Substitutions in an antibody Fv against the UPF0235 protein SAMN02745220_01382

The target is the UPF0235 protein SAMN02745220_01382 from Desulfocapsaceae, and the binder is an antibody Fv made of a VH and a VL domain. Binding has not been measured for any design here; every structure and every outcome below is computed by a structure prediction model.

Target sequence: MSYLAINRDGSLLIRVYVQPKASRNSIIGIHDDALKIAVTSPPVDGKANQAVAGYLAKVLGVAKRDINLSSGQTSRRKVFQVSGKTMEEVHGLIESILAD

Starting design, heavy then light chain: VH: EVQLVESGGGLIQPGGSLRLSCAASGFTISDYGMSWVRQAPGKGLEWVSVIQASGSTYYADSVKGRFTISRDNSKNTLYLQMSSLRAEDTAVYYCARTKGSYFEYWGQGTMVTVSS VL: DIQMTQSPFTLSASVGDRVTITCRASQSDGSVFNWYQQKPGKAPKLLIYAAINLYSGVPSRFSGSESGTDFTLTISSLQPEDFATYYCQQNFGIPATFGQGTKVEIK

In silico complex, binder last:
Amino acid sequence: MSYLAINRDGSLLIRVYVQPKASRNSIIGIHDDALKIAVTSPPVDGKANQAVAGYLAKVLGVAKRDINLSSGQTSRRKVFQVSGKTMEEVHGLIESILAD
Amino acid sequence: EVQLVESGGGLIQPGGSLRLSCAASGFTISDYGMSWVRQAPGKGLEWVSVIQASGSTYYADSVKGRFTISRDNSKNTLYLQMSSLRAEDTAVYYCARTKGSYFEYWGQGTMVTVSS
Amino acid sequence: DIQMTQSPFTLSASVGDRVTITCRASQSDGSVFNWYQQKPGKAPKLLIYAAINLYSGVPSRFSGSESGTDFTLTISSLQPEDFATYYCQQNFGIPATFGQGTKVEIK
């Protein structure tokens, strides 16, 4: 699992590569050890960051407060911290999406 | 209020052993990741070890096999058992409460000196 | 392994100055960056987490930013209590790496 790591406090880190200005929000693949996520938001004023966080919360079934940007405020390569799910749960959800 | 108080530092010969303690108050130690971070005199900070809330433990390569992190939840206390000590282990040792990727609260530190 | 370079090592400044300290990663891999302040004989204190977020109780004159592999701590108007050594810290996962430190001294 190249896009997931366990954080020092036991929470998860997810590497994300963001493709903004898409027609819909979706997980579209793996890009250089990151989960490639398309979002409809433009890349301005943190809107893409909020869109990715909201989309991840929806996909993983956690509250939005459980998804926090940890790195990549102004970069397409971002890291989000996830609380409330195990690595196995998150991996299973993401891999199911990628297999479709 | 969160407080962390380290103790057990001192002067020890190379090859010796020493156990550091970190007494925590204001929170339940088993709910958090707890780390040791050290600082050699006049040098920067170096992460040493962590014990996660789950009880899983991890070590920097420089101390792996020689140091053991543990905790006693009934005493709300974190420990670092150090063995096979070397001159390069000389440092102030801080315990820190870890949140996410960062060290949120720090103790005052305890000095370990390894010298012949 | 990601190499991290903190600059400058020493910075002389006056009260009221704008101070900028930079941490550079050798490549962008999504590592998390945090900033700490340490006064002589004291433990470090967290200032900024996740590159840009001000920790609770930290004065608003402190700010963090990122651009590519460059991570910056800025003090907008230096106060007497801000003369200290500053460390950046990065990690992805468990291991943590600290920068070499920047000592901010009275000019």

Residues are numbered sequentially along each chain shown. Binder residues carry the prefix H: (heavy) or L: (light); residues without a prefix belong to the target.

In the starting model, the antibody covers strand residues of the target, including Ala5, Leu13, Arg15, Ser70 and Val79, together with nearby loops. Arg8, a loop residue, lies at the center. H:Val50, H:Thr98 and H:Phe103 pack against it, the H:Ser101 backbone hydrogen-bonds to it, and so does L:Asn91. The side chain of H:Gln52 hydrogen-bonds to the Asn7 backbone. On the light chain, L:Phe92 lies over Ala5, Leu13, Arg15 and Val79, while CDR-L1 follows Arg15, Ser70 and Ser71. L:Glu66, a framework residue, reaches the backbone of Gly72 and Gln73. This design is the first baseline.

1. The first candidate carries H:S101G, in CDR-H3. In the baseline, H:Ser101 makes a backbone hydrogen bond to Arg8. The candidate ranks worse, and the baseline stays. The model does not settle on a trustworthy placement for the variant, so its new contacts cannot be read. Glycine still has a backbone to offer, so the lost bond is not an obvious consequence; a likely factor is the extra flexibility that glycine gives the loop.

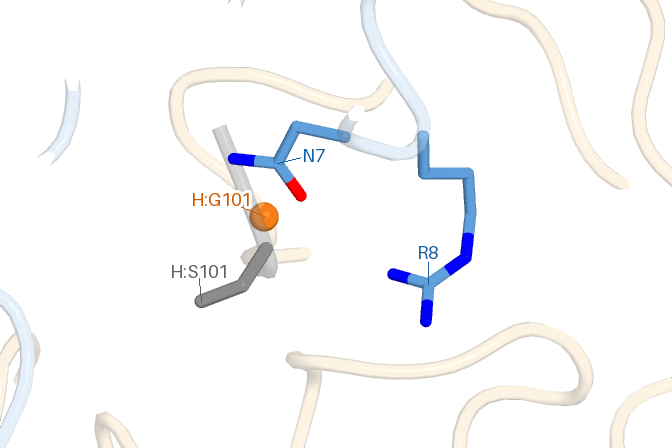
H:S101G laid onto the earlier design's pose, with the old side chain in gray, the new one in orange and target residues Asn7 and Arg8 in blue. These views use one predicted model apiece and draw its polar contacts as dashes; a bond that most other predictions lack is treated as absent in the text.

2. The next candidate carries L:G93W, in CDR-L3. L:Gly93 sits close to Ala5, Ile6, Asn7, Arg8 and Leu13 but makes only slight contact with them. Set against the baseline, the tryptophan variant ranks worse and is not carried forward. Its position on the target is uncertain in the model. The probable reason is size: a large aromatic side chain has to fit where glycine had none.

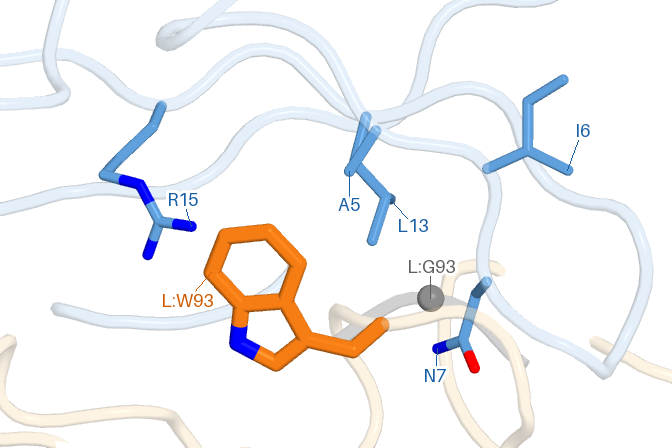
L:G93W in close-up, with target residues Ala5, Ile6, Asn7, Leu13 and Arg15.

3. L:F92D changes the neighboring CDR-L3 residue. L:Phe92 packs on Ala5, Leu13, Arg15 and Val79, which makes it the broadest light-chain contact in the baseline. This candidate ranks worse, so the baseline is unchanged. No dependable complex emerges from which to read the aspartate's contacts. Arg15 could in principle welcome a negative charge, but the other three neighbors are nonpolar, and the loss of a large aromatic surface there probably matters more.

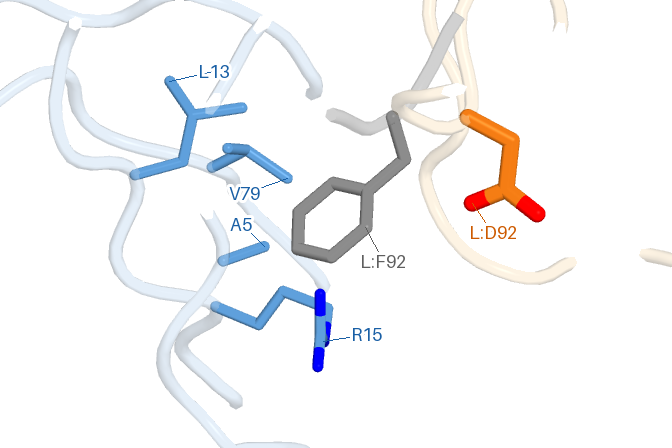
L:F92D in close-up, with target residues Ala5, Leu13, Arg15 and Val79.

4. Four substitutions arrive together: H:G100L/L:S28T/L:Q89V/L:I94M. H:Gly100, in CDR-H3, makes a backbone hydrogen bond to Asp9. L:Ser28, in CDR-L1, lies near Ser75 and Arg77 with little contact, and L:Gln89, in CDR-L3, only grazes Arg8. L:Ile94, also in CDR-L3, packs on Ile6, Asn7 and Arg8 and adds a backbone hydrogen bond to Arg8. The combination ranks worse than the baseline, which is retained. The model gives no reliable arrangement for the complex. Leucine in place of glycine adds bulk at a close contact and may contribute, but the four effects cannot be separated.

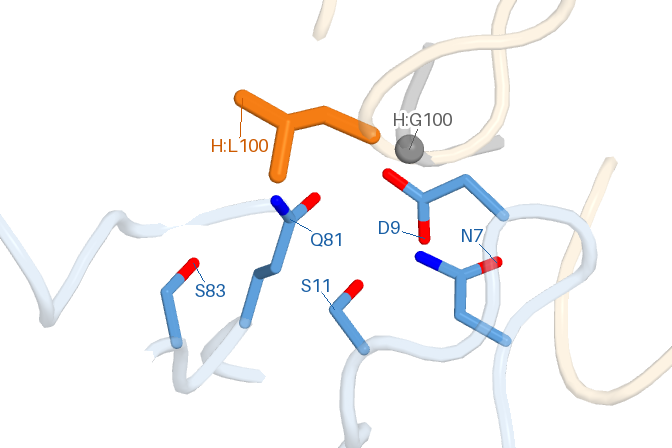
H:G100L laid onto the earlier design's pose, with target residues Asn7, Asp9, Ser11, Gln81 and Ser83.

5. Another fourfold candidate is L:G30M/L:V32L/L:N91Q/L:A96Y. In CDR-L1, the L:Gly30 backbone hydrogen-bonds to Ser71 and L:Val32 packs on Ser70. In CDR-L3, L:Asn91 hydrogen-bonds to Arg8, and L:Ala96 comes near the same arginine without packing on it. Ranking puts this candidate worse, and the baseline holds its place. How the variant would sit on the target is left unresolved. All four new side chains are larger than the old ones, so crowding is a reasonable suspicion, though no single substitution can be blamed.

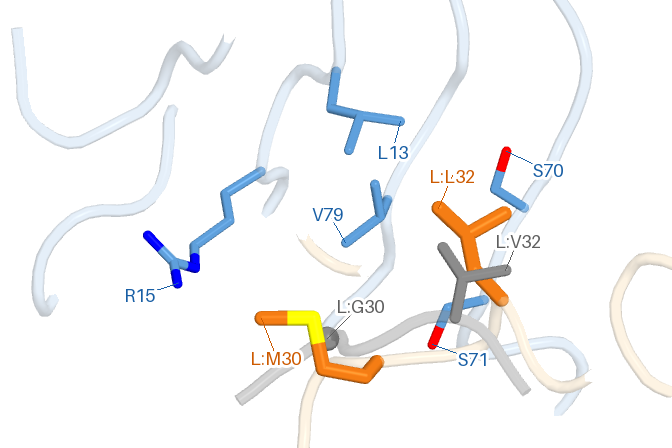
L:V32L and L:G30M laid onto the earlier design's pose, with target residues Leu13, Arg15, Ser70, Ser71 and Val79.

6. L:I94W tests one CDR-L3 position alone. L:Ile94 packs on Ile6, Asn7 and Arg8, and its backbone hydrogen-bonds to Arg8. With tryptophan the design ranks worse, and it is set aside. The model offers no firm binding pose, hence no new contacts to compare. Tryptophan is also nonpolar, so its much greater size is the likelier problem.

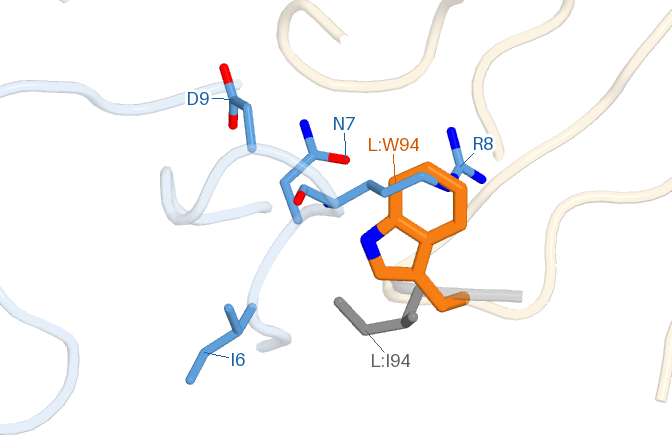
L:I94W laid onto the earlier design's pose, with target residues Ile6, Asn7, Arg8 and Asp9.

7. H:Y102K lies in CDR-H3, where H:Tyr102 has only marginal contact with Arg8. The candidate ranks worse than the baseline, which remains in use. Confidence in the modelled complex is too low to say where the lysine goes. One plausible cause is charge, since lysine brings a second positive group into the neighborhood of Arg8. The old contact is so slight, however, that the interface alone does not fully explain the result.

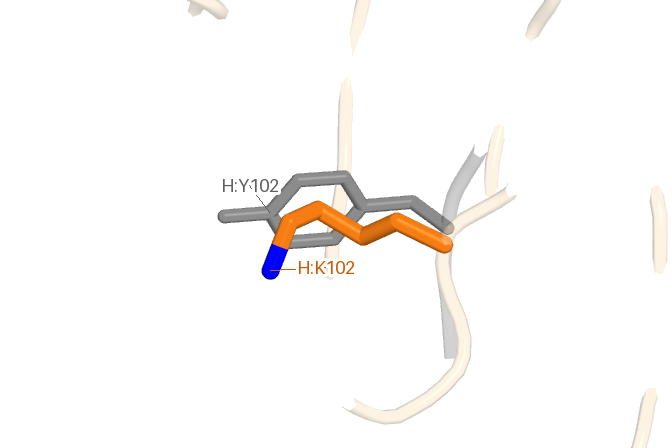
H:Y102K in close-up; no target residue is close enough to be drawn.

8. L:V32A trims a CDR-L1 side chain that packs on Ser70. The smaller residue ranks worse, and the baseline is kept. Again the variant has no well-defined placement. Alanine is nonpolar like valine but covers less surface, so reduced packing is the simplest inference.

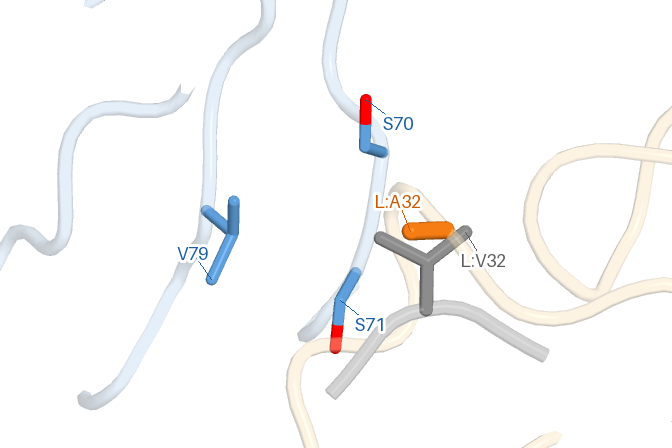
L:V32A laid onto the earlier design's pose, with target residues Ser70, Ser71 and Val79.

9. H:K99N replaces a CDR-H3 lysine that sits at the edge of contact with Asp9. This candidate also ranks worse, leaving the baseline as it was. The asparagine cannot be located with confidence. Lysine carries a positive charge that suits the negative Asp9, whereas asparagine is neutral; losing that attraction may contribute, although the original contact is weak.

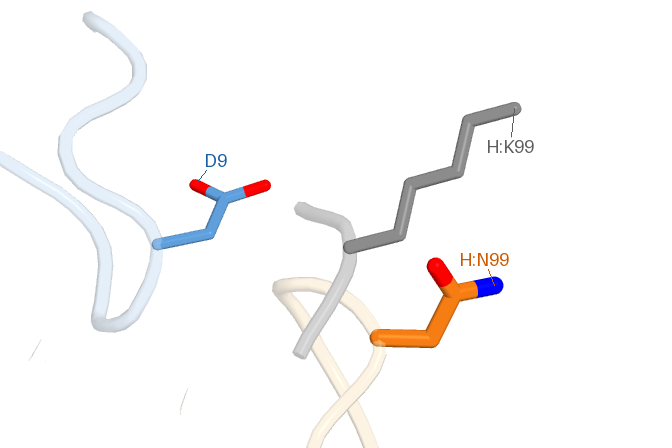
H:K99N in close-up, with target residue Asp9.

10. H:T98D puts an acid in CDR-H3 where H:Thr98 packs on Arg8. The candidate ranks far better and becomes the new baseline. H:Asp98 still packs on Arg8 and now forms a salt bridge with it. Around it, H:Gln52 also packs on Arg8, the H:Gly100 backbone bonds to Arg8 instead of Asp9, and the H:Ser101 side chain bonds to Asn7. The backbone bond from H:Ser101 to Arg8 and the L:Asn91 bond to Arg8 disappear. Pairing opposite charges at Arg8 is the likeliest source of the gain.

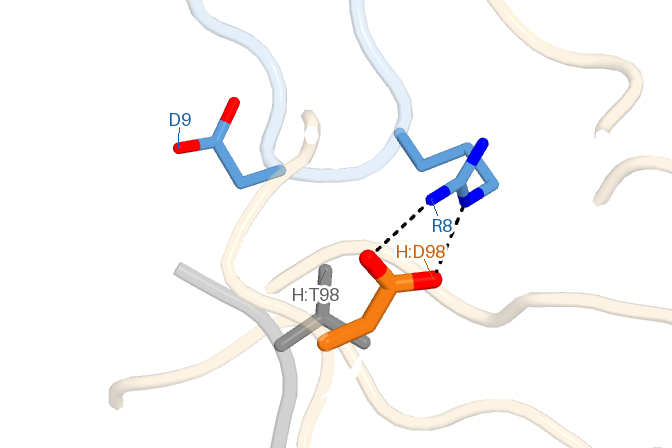
H:T98D in close-up, with target residues Arg8 and Asp9.

11. H:G33A/L:D29R/L:Y55H/L:N91D combines four substitutions on the new baseline. H:Gly33, in CDR-H1, touches Arg8 only lightly. L:Asp29, in CDR-L1, packs on Arg15 and makes a backbone hydrogen bond to it. L:Tyr55, in CDR-L2, has no steady target contact, and L:Asn91 now has just slight contact with Asn7, Arg8 and Leu13. Together they rank better, and all four are carried forward. H:Ala33 packs on Asp9, as H:Gln52 now does too. L:Arg29 pairs with Asp33 and packs on Arg15, despite the like charge there. L:Asp91 forms a salt bridge with Arg8, while L:Ile94 loses its backbone bond to that residue. L:His55 still has no steady contact. The two new salt bridges are plausible contributors, but the gain belongs to the set.

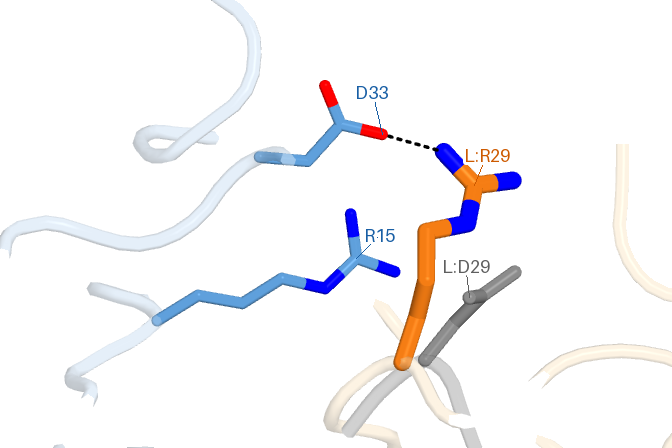
L:D29R in close-up, with target residues Arg15 and Asp33.

12. H:S101T returns to the CDR-H3 position of the first candidate. In the current baseline, the H:Ser101 side chain hydrogen-bonds to Asn7. The threonine version ranks better and replaces the baseline. H:Thr101 packs on Leu13 instead of bonding to Asn7, and L:Glu66 loses its bond to the Gly72 backbone. Threonine's additional methyl group suits nonpolar Leu13, which probably outweighs the lost polar contacts.

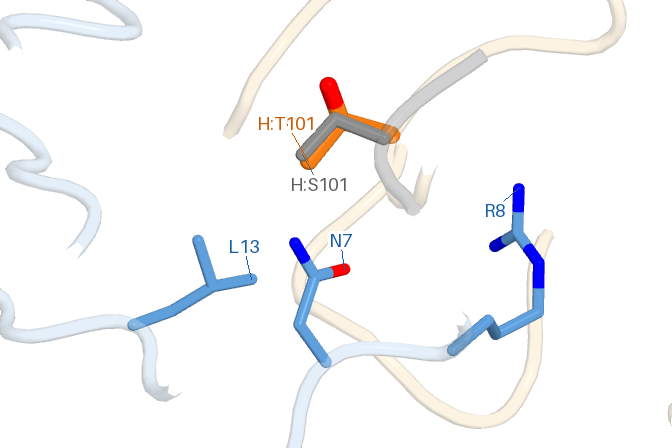
H:S101T in close-up, with target residues Asn7, Arg8 and Leu13.

13. L:G93A adds a single methyl group in CDR-L3. By now the L:Gly93 backbone hydrogen-bonds to Arg8. The candidate ranks far worse, and the baseline stands. L:Ala93 loses that bond and keeps only light contact with Ile6, Asn7, Arg8 and Leu13. H:Gln52 gives up its bond to the Asn7 backbone and its packing on Arg8, and L:Ser28 loses a backbone bond to Arg77. L:Ala50 gains packing on Ser70. There appears to be little room here for any side chain.

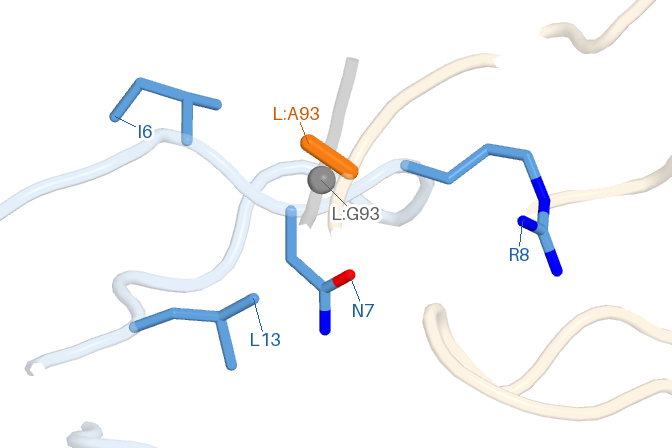
L:G93A in close-up, with target residues Ile6, Asn7, Arg8 and Leu13.

14. H:G100H places an aromatic, polar side chain in CDR-H3, where the H:Gly100 backbone hydrogen-bonds to Arg8. It ranks far worse and is not adopted. H:His100 nevertheless makes backbone bonds to Asn7 and Asp9, side-chain bonds to Asp9 and Gln81, and packing on Gln81; L:Ala96 also packs on Arg8. A count of contacts would not foresee this outcome. The added bulk may displace the loop from its favored bond to Arg8, but that remains a tentative reading.

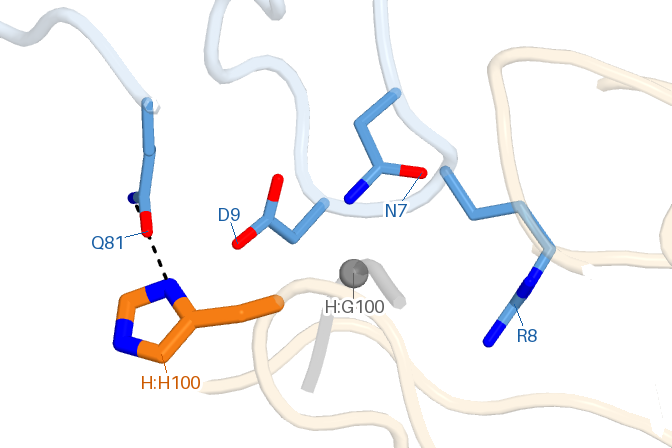
H:G100H in close-up, with target residues Asn7, Arg8, Asp9 and Gln81.

15. L:S31D changes a CDR-L1 serine whose side chain hydrogen-bonds to Arg15 and whose backbone bonds to Ser71. The aspartate version ranks better and becomes the baseline. L:Asp31 forms a salt bridge with Arg15, and the L:Gly30 backbone now bonds to Ser71 rather than Arg15. A negative charge facing a positive one is the natural explanation.

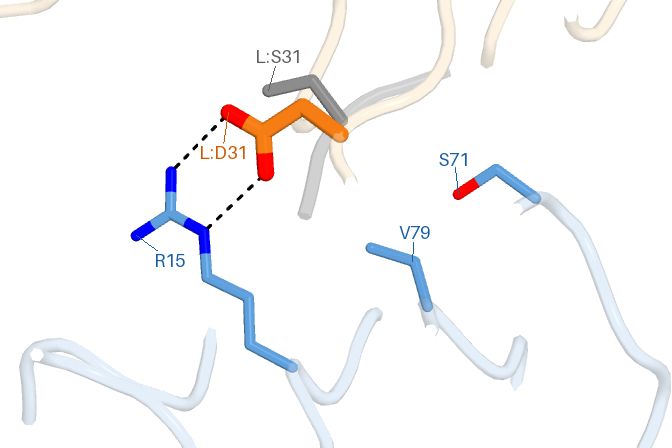
L:S31D in close-up, with target residues Arg15, Ser71 and Val79.

The overall best design is this last one, which ranks far better than the starting design. It carries H:G33A/H:T98D/H:S101T/L:D29R/L:S31D/L:Y55H/L:N91D.

Final design, heavy then light chain: VH: EVQLVESGGGLIQPGGSLRLSCAASGFTISDYAMSWVRQAPGKGLEWVSVIQASGSTYYADSVKGRFTISRDNSKNTLYLQMSSLRAEDTAVYYCARDKGTYFEYWGQGTMVTVSS VL: DIQMTQSPFTLSASVGDRVTITCRASQSRGDVFNWYQQKPGKAPKLLIYAAINLHSGVPSRFSGSESGTDFTLTISSLQPEDFATYYCQQDFGIPATFGQGTKVEIK

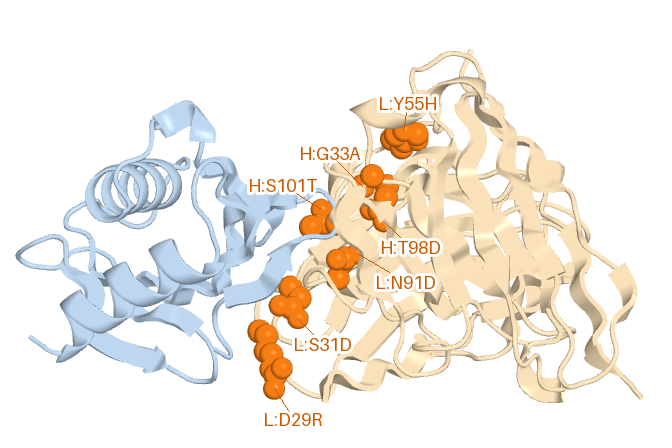
The whole final complex, with the target in pale blue, the binder in pale orange and the side chains that differ from the start as orange spheres.

What this target wants from a binder, as far as the predictions favor it, is negative charge at its arginines and a close fit around them. Arg8 is the center: an acid at H:98 gives the clearest gain, and L:Asp91 adds a second salt bridge, though its own share is unproven because it came in with three other substitutions. At Arg15, an acid at L:31 is favored over serine. L:Arg29 pairs with Asp33, but it too was tested only in company. Near Arg8, lysine at H:102 is disfavored, while at H:99, beside Asp9, lysine is favored over asparagine.

The nonpolar patch of Ala5, Leu13 and Val79 calls for an aromatic residue at L:92, and aspartate does poorly there. Threonine at H:101 is favored over serine, in keeping with its contact to Leu13, and glycine at that position fared worse in the starting design. At L:32, valine is favored over alanine; leucine was tried only within a losing group. At L:94, isoleucine is favored over tryptophan, and methionine likewise remains unisolated.

Two positions are best left as glycine. At L:93, both alanine and tryptophan rank worse, and at H:100 histidine does, with leucine untested by itself. Around them, H:Val50, H:Gln52 and H:Phe103 contact Arg8 in the final model and, never having been varied, are sensible to keep. The main things to avoid are bulk at the glycines, charge in the nonpolar patch and extra positive charge beside Arg8.